# Nanobody design against a DUF1828 protein

The target is a DUF1828 domain-containing protein from *Anaerobutyricum hallii*, possibly just one domain of it. Its site combines an exposed strand, the adjoining loops and a largely hydrophobic helical surface.

Target sequence: MRLEGETVLFTDDGYTLNPLYMTGLQLAPAQKKALDSILRQYGVTLNGNALETKSSIETFAQRKHLFLQAIMRVDAFLSDVCLMT

Starting nanobody: QVQLQESGGGLEQAGDSLRLSCAASGLGFSRYDYGWFRQAPGKEREFVAYINGGGFFKYYTNSVKGRFTISRDNAKNTVYLQMNSLKPEDTAVYYCARLSSGRDGYNEKNYDYWGQGTQVTVSS

This is the structural model for those sequences.
């Protein structure tokens, strides 16, 4: 099917990770692994500094909630990173 | 009561960029979510992009992924749609709309206020 069950892309356009990039702070390898692990738990990918996930129209509500939870989890992770620096 | 006015449409060539603006009148702009929709001749109006009140949560129809960016400026009560790498398929009237509180933004029936639309035409 050409439409493949219509899909949308959820994104923050980099908003969540923006504080990290604004300060020029780089994640250590272990911190990158931790971030990747968080993102995988929520089915979220990283495109540059943007958090992204795809959803079908049928899964919209579930994917929206998971994506917003992922944003909150990444915010908590970044708070821990800032405290360690 | 809210009035929405789109501007910035025009005739562009494929590969060009164009930025649409949606000026919102009325109170409480920052509390509301907004969307862009488009309607090509002979087709149903379709969802393009959504932004929440805080500006940190957005979603796009897949066909505009990586090319269009929705943004907002709460100081100017304005929503934007930056359209890069335009294609002839993007030719449509583009509408700005305000989402009814607590509703999902991909369904046009969930929007309670609409602008008049601005024409975007992309030639090959």
């Amino acid at each position: 099917m050409r439409l493949e069950g219509e899909t949308v892309l959820f994104t923050d356009d980099g908003y969540t990770l923006n504080p990290l990039y604004m300060t020029g702070l780089q994640l250590a390898p272990a911190q990158k692994k931790a971030l990747d692990s968080i993102l995988r738990q929520y089915g979220v990918t990283l495109n540059g500094n943007a958090l992204e996930t795809k959803s079908s129209i049928e899964t919209f509500a579930q994917r929206k909630h998971l994506f917003l939870q992922a944003i909150m989890r990444v915010d908590a992770f970044l708070s821990d990173v800032c405290l360690m620096t | 009561q809210v009035q929405l006015q789109e501007s910035g449409g025009g005739l562009e060539q494929a590969g060009d960029s164009l930025r649409l603006s949606c000026a919102a009148s009325g109170l409480g702009f920052s509390r509301y979510d907004y969307g862009w929709f488009r309607q090509a001749p002979g087709k149903e109006r379709e969802f393009v992009a959504y932004i929440n009140g805080g500006g940190f949560f957005k979603y796009y129809t897949n066909s505009v992924k990586g090319r269009f960016t929705i943004s907002r400026d709460n100081a100017k009560n304005t929503v934007y749609l930056q359209m890069n790498s335009l294609k002839p398929e993007d030719t449509a009237v583009y509408y700005c709309a305000r989402l009814s509180s607590g509703r999902d933004g991909y369904n046009e029936k969930n929007y309670d206020y609409w602008g008049q639309g601005t024409q975007v035409t992309v030639s090959s």

Numbering is sequential along each chain, with no antibody scheme. All structures and binding effects are model predictions, untested by experiment.

Initially, binder Lys58 (CDR2) and Tyr60 and Asn62 (framework) form backbone hydrogen bonds along the target's Thr7–Thr11 strand. Aromatic side chains from CDR2 and CDR3 lie against target Phe10 and the helices. This design is the first lead, and every edit is to the binder.

## 1. F56W, F57Y, K58R

These CDR2 edits together are predicted to be very harmful. Originally, Phe56 rests on target Tyr15, Phe57 sits among Phe10, Lys64, Phe67 and Leu68, and Lys58 forms a salt bridge with Asp13. The variant has no reliable pose. Added bulk or a buried hydroxyl could be responsible, but the effects cannot be separated.

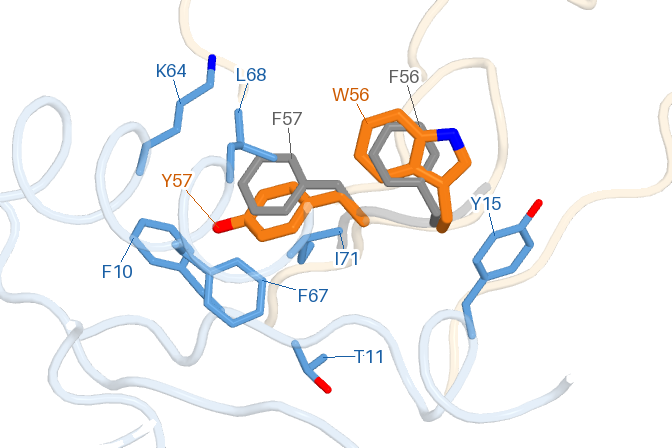
F56W and F57Y overlaid on the earlier pose near Phe10, Tyr15 and Phe67, with old side chains gray, new ones orange and target residues blue. Throughout, dashed lines are the polar contacts of just the one model drawn; some don't hold up in repeat predictions, and the text doesn't count them.

## 2. G54A, F56I, Y59F

With these CDR2 edits, a much weaker binder is expected. In the current lead, Gly54 grazes target Tyr15, Phe56 packs against it, and Tyr59 meets Phe10 and Phe60. The variant cannot be placed confidently, leaving the cause unresolved.

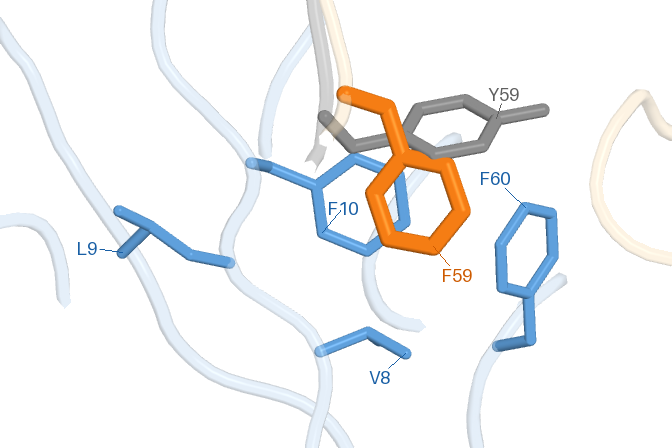
Y59F beside target Val8, Phe10 and Phe60.

## 3. G102S

This CDR3 edit makes the modelled interaction far weaker. Gly102 has no steady target contact, so contacts do not explain why the pose becomes uncertain. The loop may need a backbone shape that glycine allows.

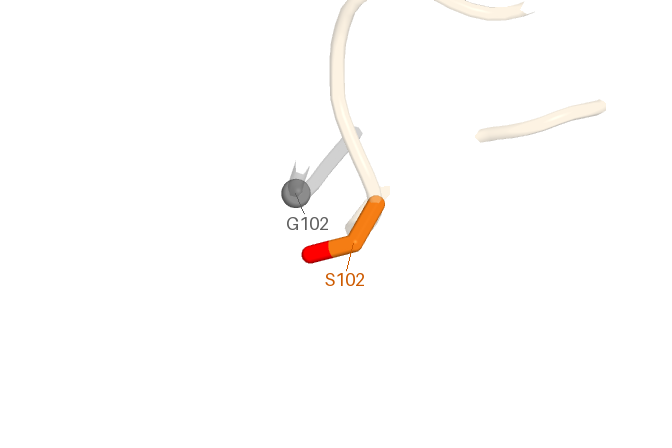
G102S overlaid on the earlier pose, with no target residue close enough to draw.

## 4. F57M, Y106W

The pair is predicted to be helpful and becomes the current lead. Met57 in CDR2 keeps phenylalanine's contacts with target Phe10, Lys64, Phe67 and Leu68, while Trp106 in CDR3 stays on Ile57 and Phe60. Binder Asn62 loses its backbone hydrogen bond to Thr7. Flexible methionine or the broader ring may fit better, but neither is tested alone.

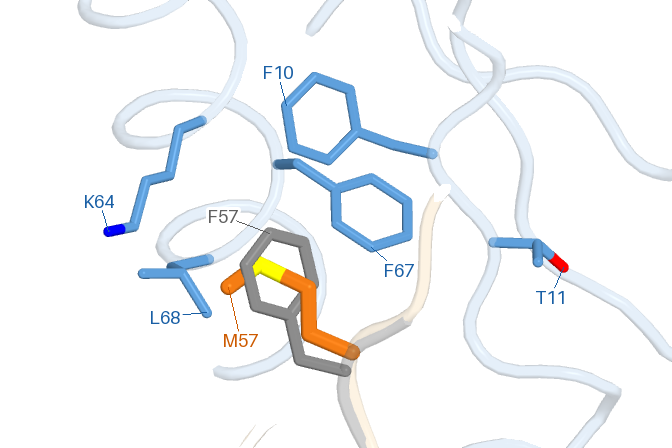
F57M among target Phe10, Lys64, Phe67 and Leu68.

## 5. Y59I

The modelled interaction gets stronger, and this CDR2 edit is kept. Tyr59 by now touches target Val8 as well as Phe10 and Phe60, and isoleucine retains these partners. A compact aliphatic side chain probably fits this nonpolar patch more comfortably.

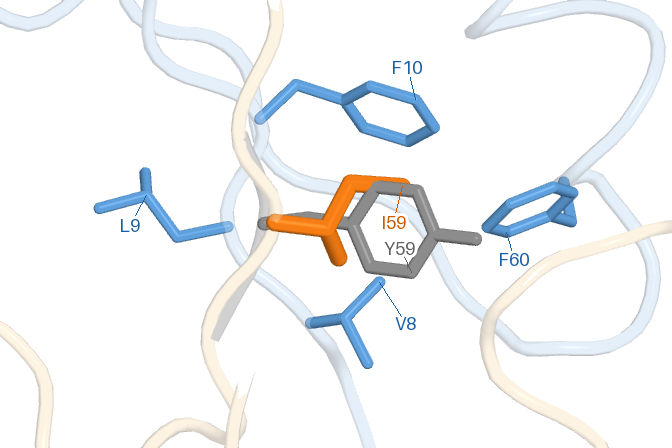
Y59I against target Val8, Phe10 and Phe60.

## 6. I59W

Tryptophan here is predicted to be very harmful, so isoleucine stays. Ile59's packing on target Val8, Phe10 and Phe60 gives way to an unsettled pose, suggesting that the double ring is too large.

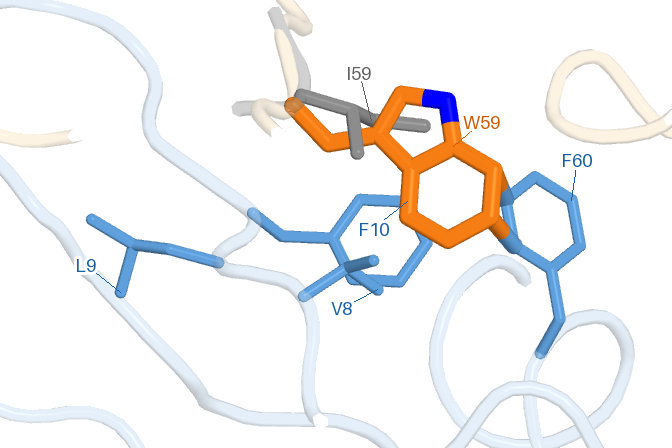
I59W near target Val8, Phe10 and Phe60.

## 7. D104S

This CDR3 variant is expected to be a weaker binder and is dropped. Both aspartate and serine touch target Phe60, so the contacts offer little explanation. Asp104 forms a salt bridge with Lys64 in the starting design, and its charge might still help without that direct contact.

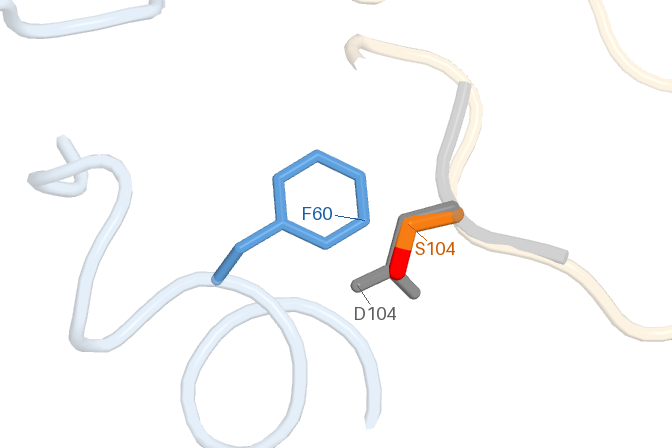
D104S beside target Phe60.

## 8. G55Q

Glutamine at this CDR2 position is predicted to be helpful and joins the current lead. Gly55 has no consistent contact, whereas Gln55 brushes target Asp12 and Tyr15. Binder Asn62 also regains its backbone bond to Thr7, so the benefit may come from better seating along the strand.

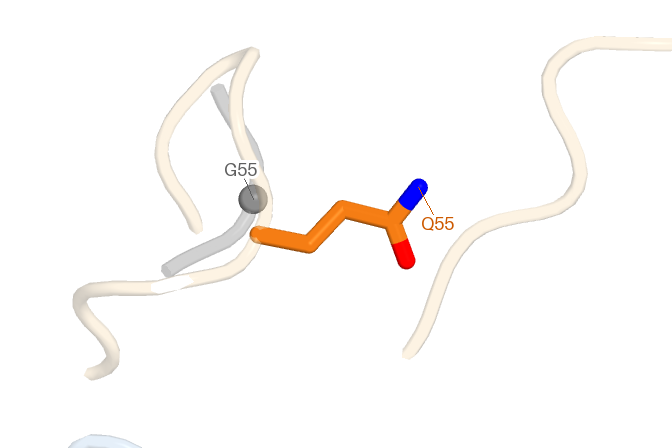
G55Q, with no target residue close enough to draw.

## 9. M57T

The modelled interaction gets much weaker, and methionine stays. Thr57 holds only target Phe67, losing Phe10, Lys64 and Leu68. Short, polar threonine apparently cannot fill the space that methionine or phenylalanine occupies.

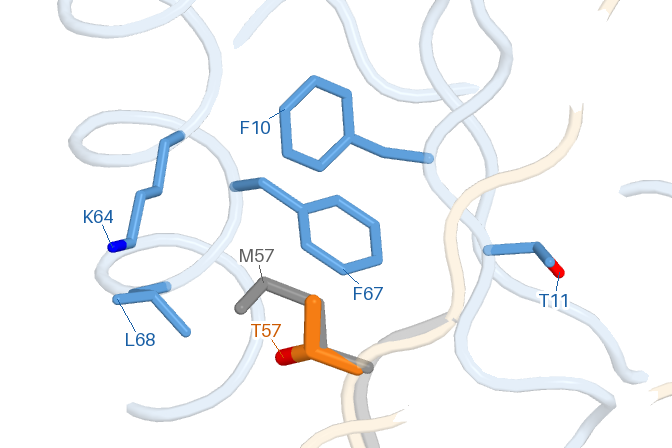
M57T near target Phe10, Lys64, Phe67 and Leu68.

## 10. K109E

This CDR3 charge reversal is predicted to be harmless, but brings no gain and is not kept. Neither side chain steadily touches the target, which probably explains the tolerance.

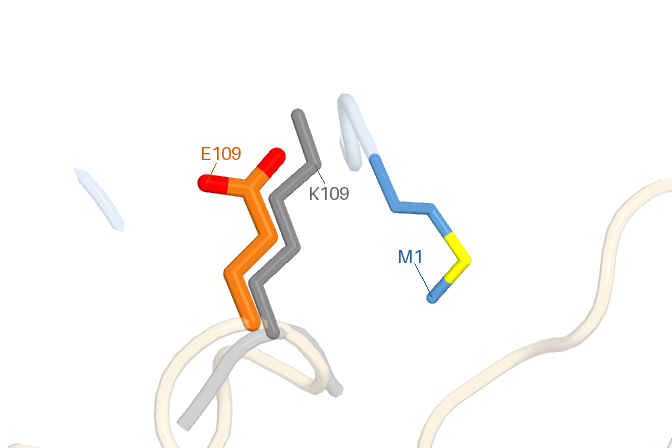
K109E with target Met1.

## 11. I59S

A much weaker binder is expected, and the edit is discarded. Ser59 still touches target Phe10 and Phe60 and hydrogen-bonds to the Leu9 backbone, but loses Val8. Elsewhere, binder Asp33 and Tyr50 gain polar contacts with Lys64, and Phe56 reaches Ile71. These additions seem unable to replace the lost hydrophobic bulk.

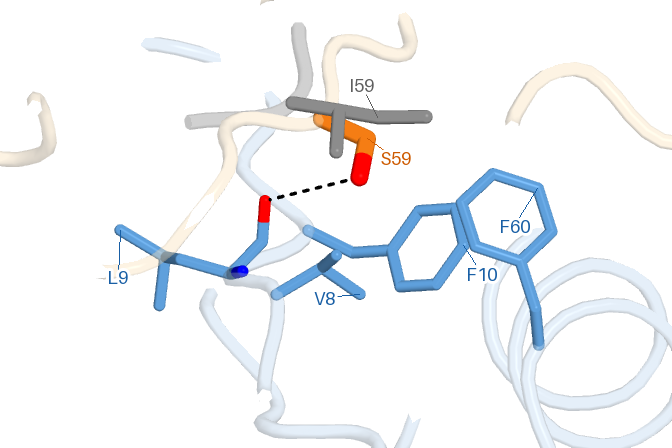
I59S beside target Val8, Leu9, Phe10 and Phe60.

## 12. G54N, I59V, D104N

Together these edits sharply weaken the modelled interaction and are set aside. Asn54 loses glycine's faint contact with target Tyr15, Val59 keeps Val8, Phe10 and Phe60, and Asn104 remains on Phe60. Such similar contacts do not explain the drop or identify the edit responsible.

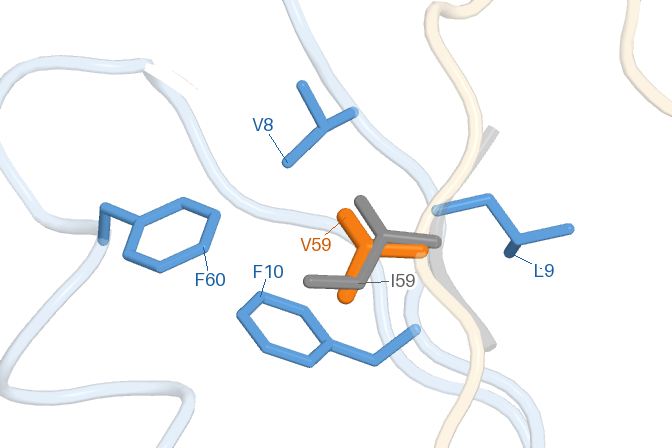
I59V against target Val8, Phe10 and Phe60.

## 13. I59L

Leucine is predicted to be harmless, with no advantage, so Ile59 remains. It keeps target Phe10 and Phe60 but loses Val8. Serine loses Val8 too and fares far worse, suggesting that nonpolar volume matters more than that particular contact.

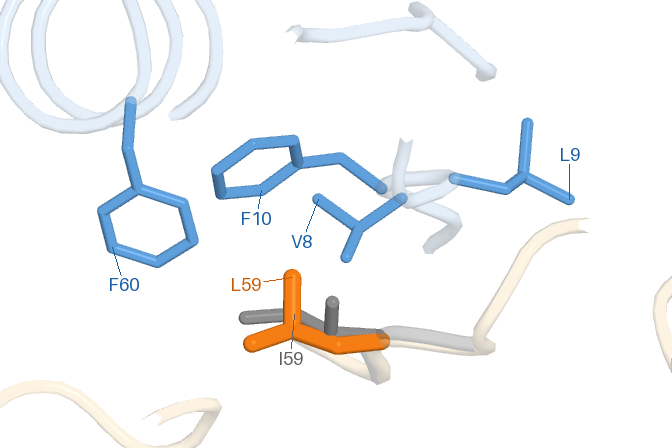
I59L near target Val8, Phe10 and Phe60.

## 14. F56P

Proline in CDR2 is predicted to be harmful and is not adopted. Phe56 packs on target Tyr15 and Leu68. Pro56 trades Leu68 for Ile71, while binder Gln55 picks up Leu68. The smaller ring may cover the helical surface less well, or restrict the loop.

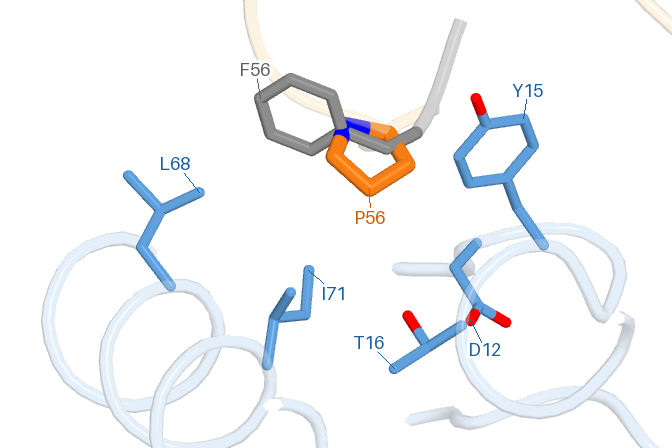
F56P near target Tyr15, Leu68 and Ile71.

## 15. G54V, I59N, W106L

The modelled interaction becomes far weaker, leaving the current lead unchanged. Beforehand, Gly54 skims target Tyr15, Ile59 covers Val8, Phe10 and Phe60, and Trp106 meets Leu3, Ile57 and Phe60. No dependable pose remains. Polar Asn59 is a plausible cause, given the serine result, but the other edits may contribute.

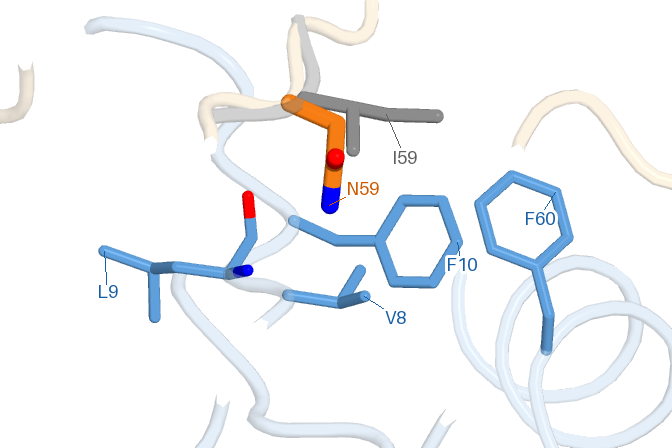
I59N near target Val8, Phe10 and Phe60.

## 16. K58Y, G105Q, W106Y

This variant is expected to be a much stronger binder and becomes the current lead. Tyr58 keeps the backbone bond to target Thr11 and gives up lysine's Asp13 salt bridge, instead packing across Thr11, Asp12 and Asp13. In CDR3, Gly105 only grazes Phe60, whereas Gln105 packs against it and hydrogen-bonds to Lys64. Restored Tyr106 keeps Leu3, Ile57 and Phe60.

Binder Asn62 adds packing on Thr7, while binder Phe47 leaves Val8 and Asp104 leaves Phe60. Broader coverage at 58 and 105 plausibly explains the gain, though no edit is isolated.

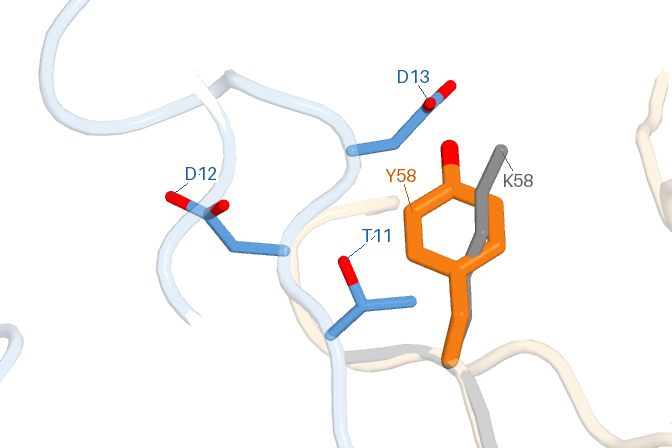
K58Y along target Thr11, Asp12 and Asp13.

## 17. R103S, N107V

These CDR3 edits leave the modelled interaction about the same and are not retained. Arg103 lightly touches target Lys64, and Ser103 forms a hydrogen bond to it involving the backbone. Position 107 has no steady contact either way. The extra bond brings no evident net benefit.

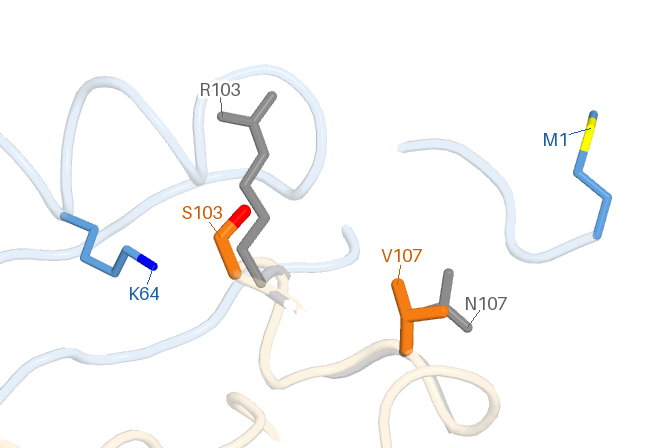
R103S and N107V with target Met1 and Lys64.

## 18. Y58I

Isoleucine here is predicted to be very harmful, so tyrosine stays. Tyr58 lies across target Thr11, Asp12 and Asp13, but the variant has no trustworthy pose. Lysine and tyrosine both offer reach and a polar tip, which may suit this acidic edge better than a short, nonpolar branch.

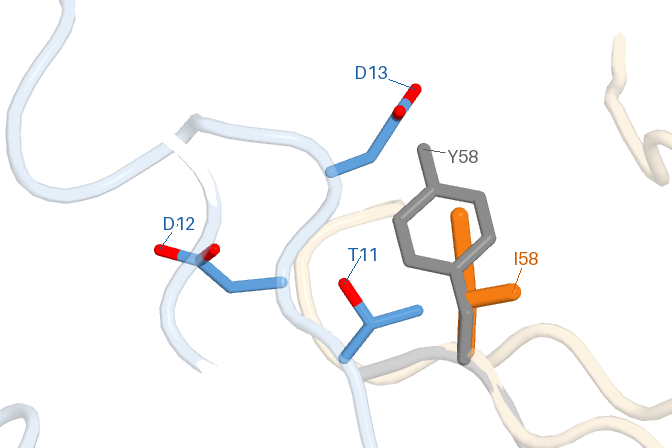
Y58I overlaid on the earlier pose beside target Thr11, Asp12 and Asp13.

## The resulting design

Variant 16 is the best overall, with a confidently modelled interface and far stronger predicted binding than the start. It carries G55Q, F57M, K58Y, Y59I and G105Q.

Final sequence: QVQLQESGGGLEQAGDSLRLSCAASGLGFSRYDYGWFRQAPGKEREFVAYINGGQFMYIYTNSVKGRFTISRDNAKNTVYLQMNSLKPEDTAVYYCARLSSGRDQYNEKNYDYWGQGTQVTVSS

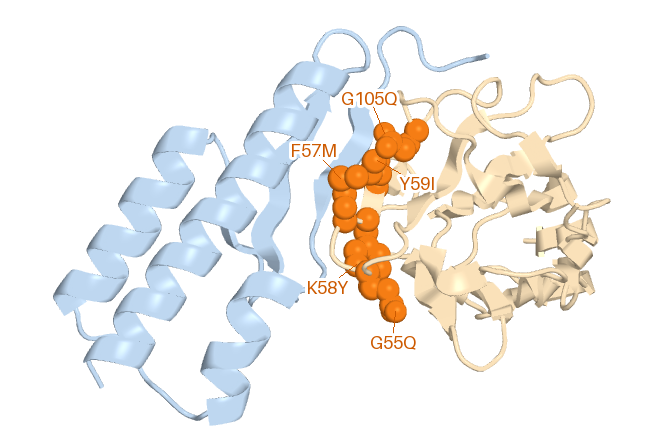
The final complex, with the target pale blue, the binder pale orange and side chains that differ from the start as orange spheres.

## What this target wants

The predictions favor backbone pairing from binder positions 58, 60 and 62 to target Thr11, Leu9 and Thr7, with hydrophobic packing alongside. Binder position 57 suits a long nonpolar side chain such as methionine, reaching Phe10, Phe67 and Leu68. Position 59 prefers isoleucine or leucine against Phe10 and Phe60.

Around this core, the models favor binder Phe56 on target Tyr15 and Leu68, glutamine at 55, and tyrosine at 58 over Thr11–Asp13. In CDR3, the best combination has Gln105 engaging Phe60 and Lys64, and an aromatic residue at 106 covering Leu3, Ile57 and Phe60.

The predictions argue against threonine at 57, serine or tryptophan at 59, isoleucine at 58, proline at 56, and serine at 102 or 104. Keeping Gly54 is prudent, although its replacements appear only alongside other edits.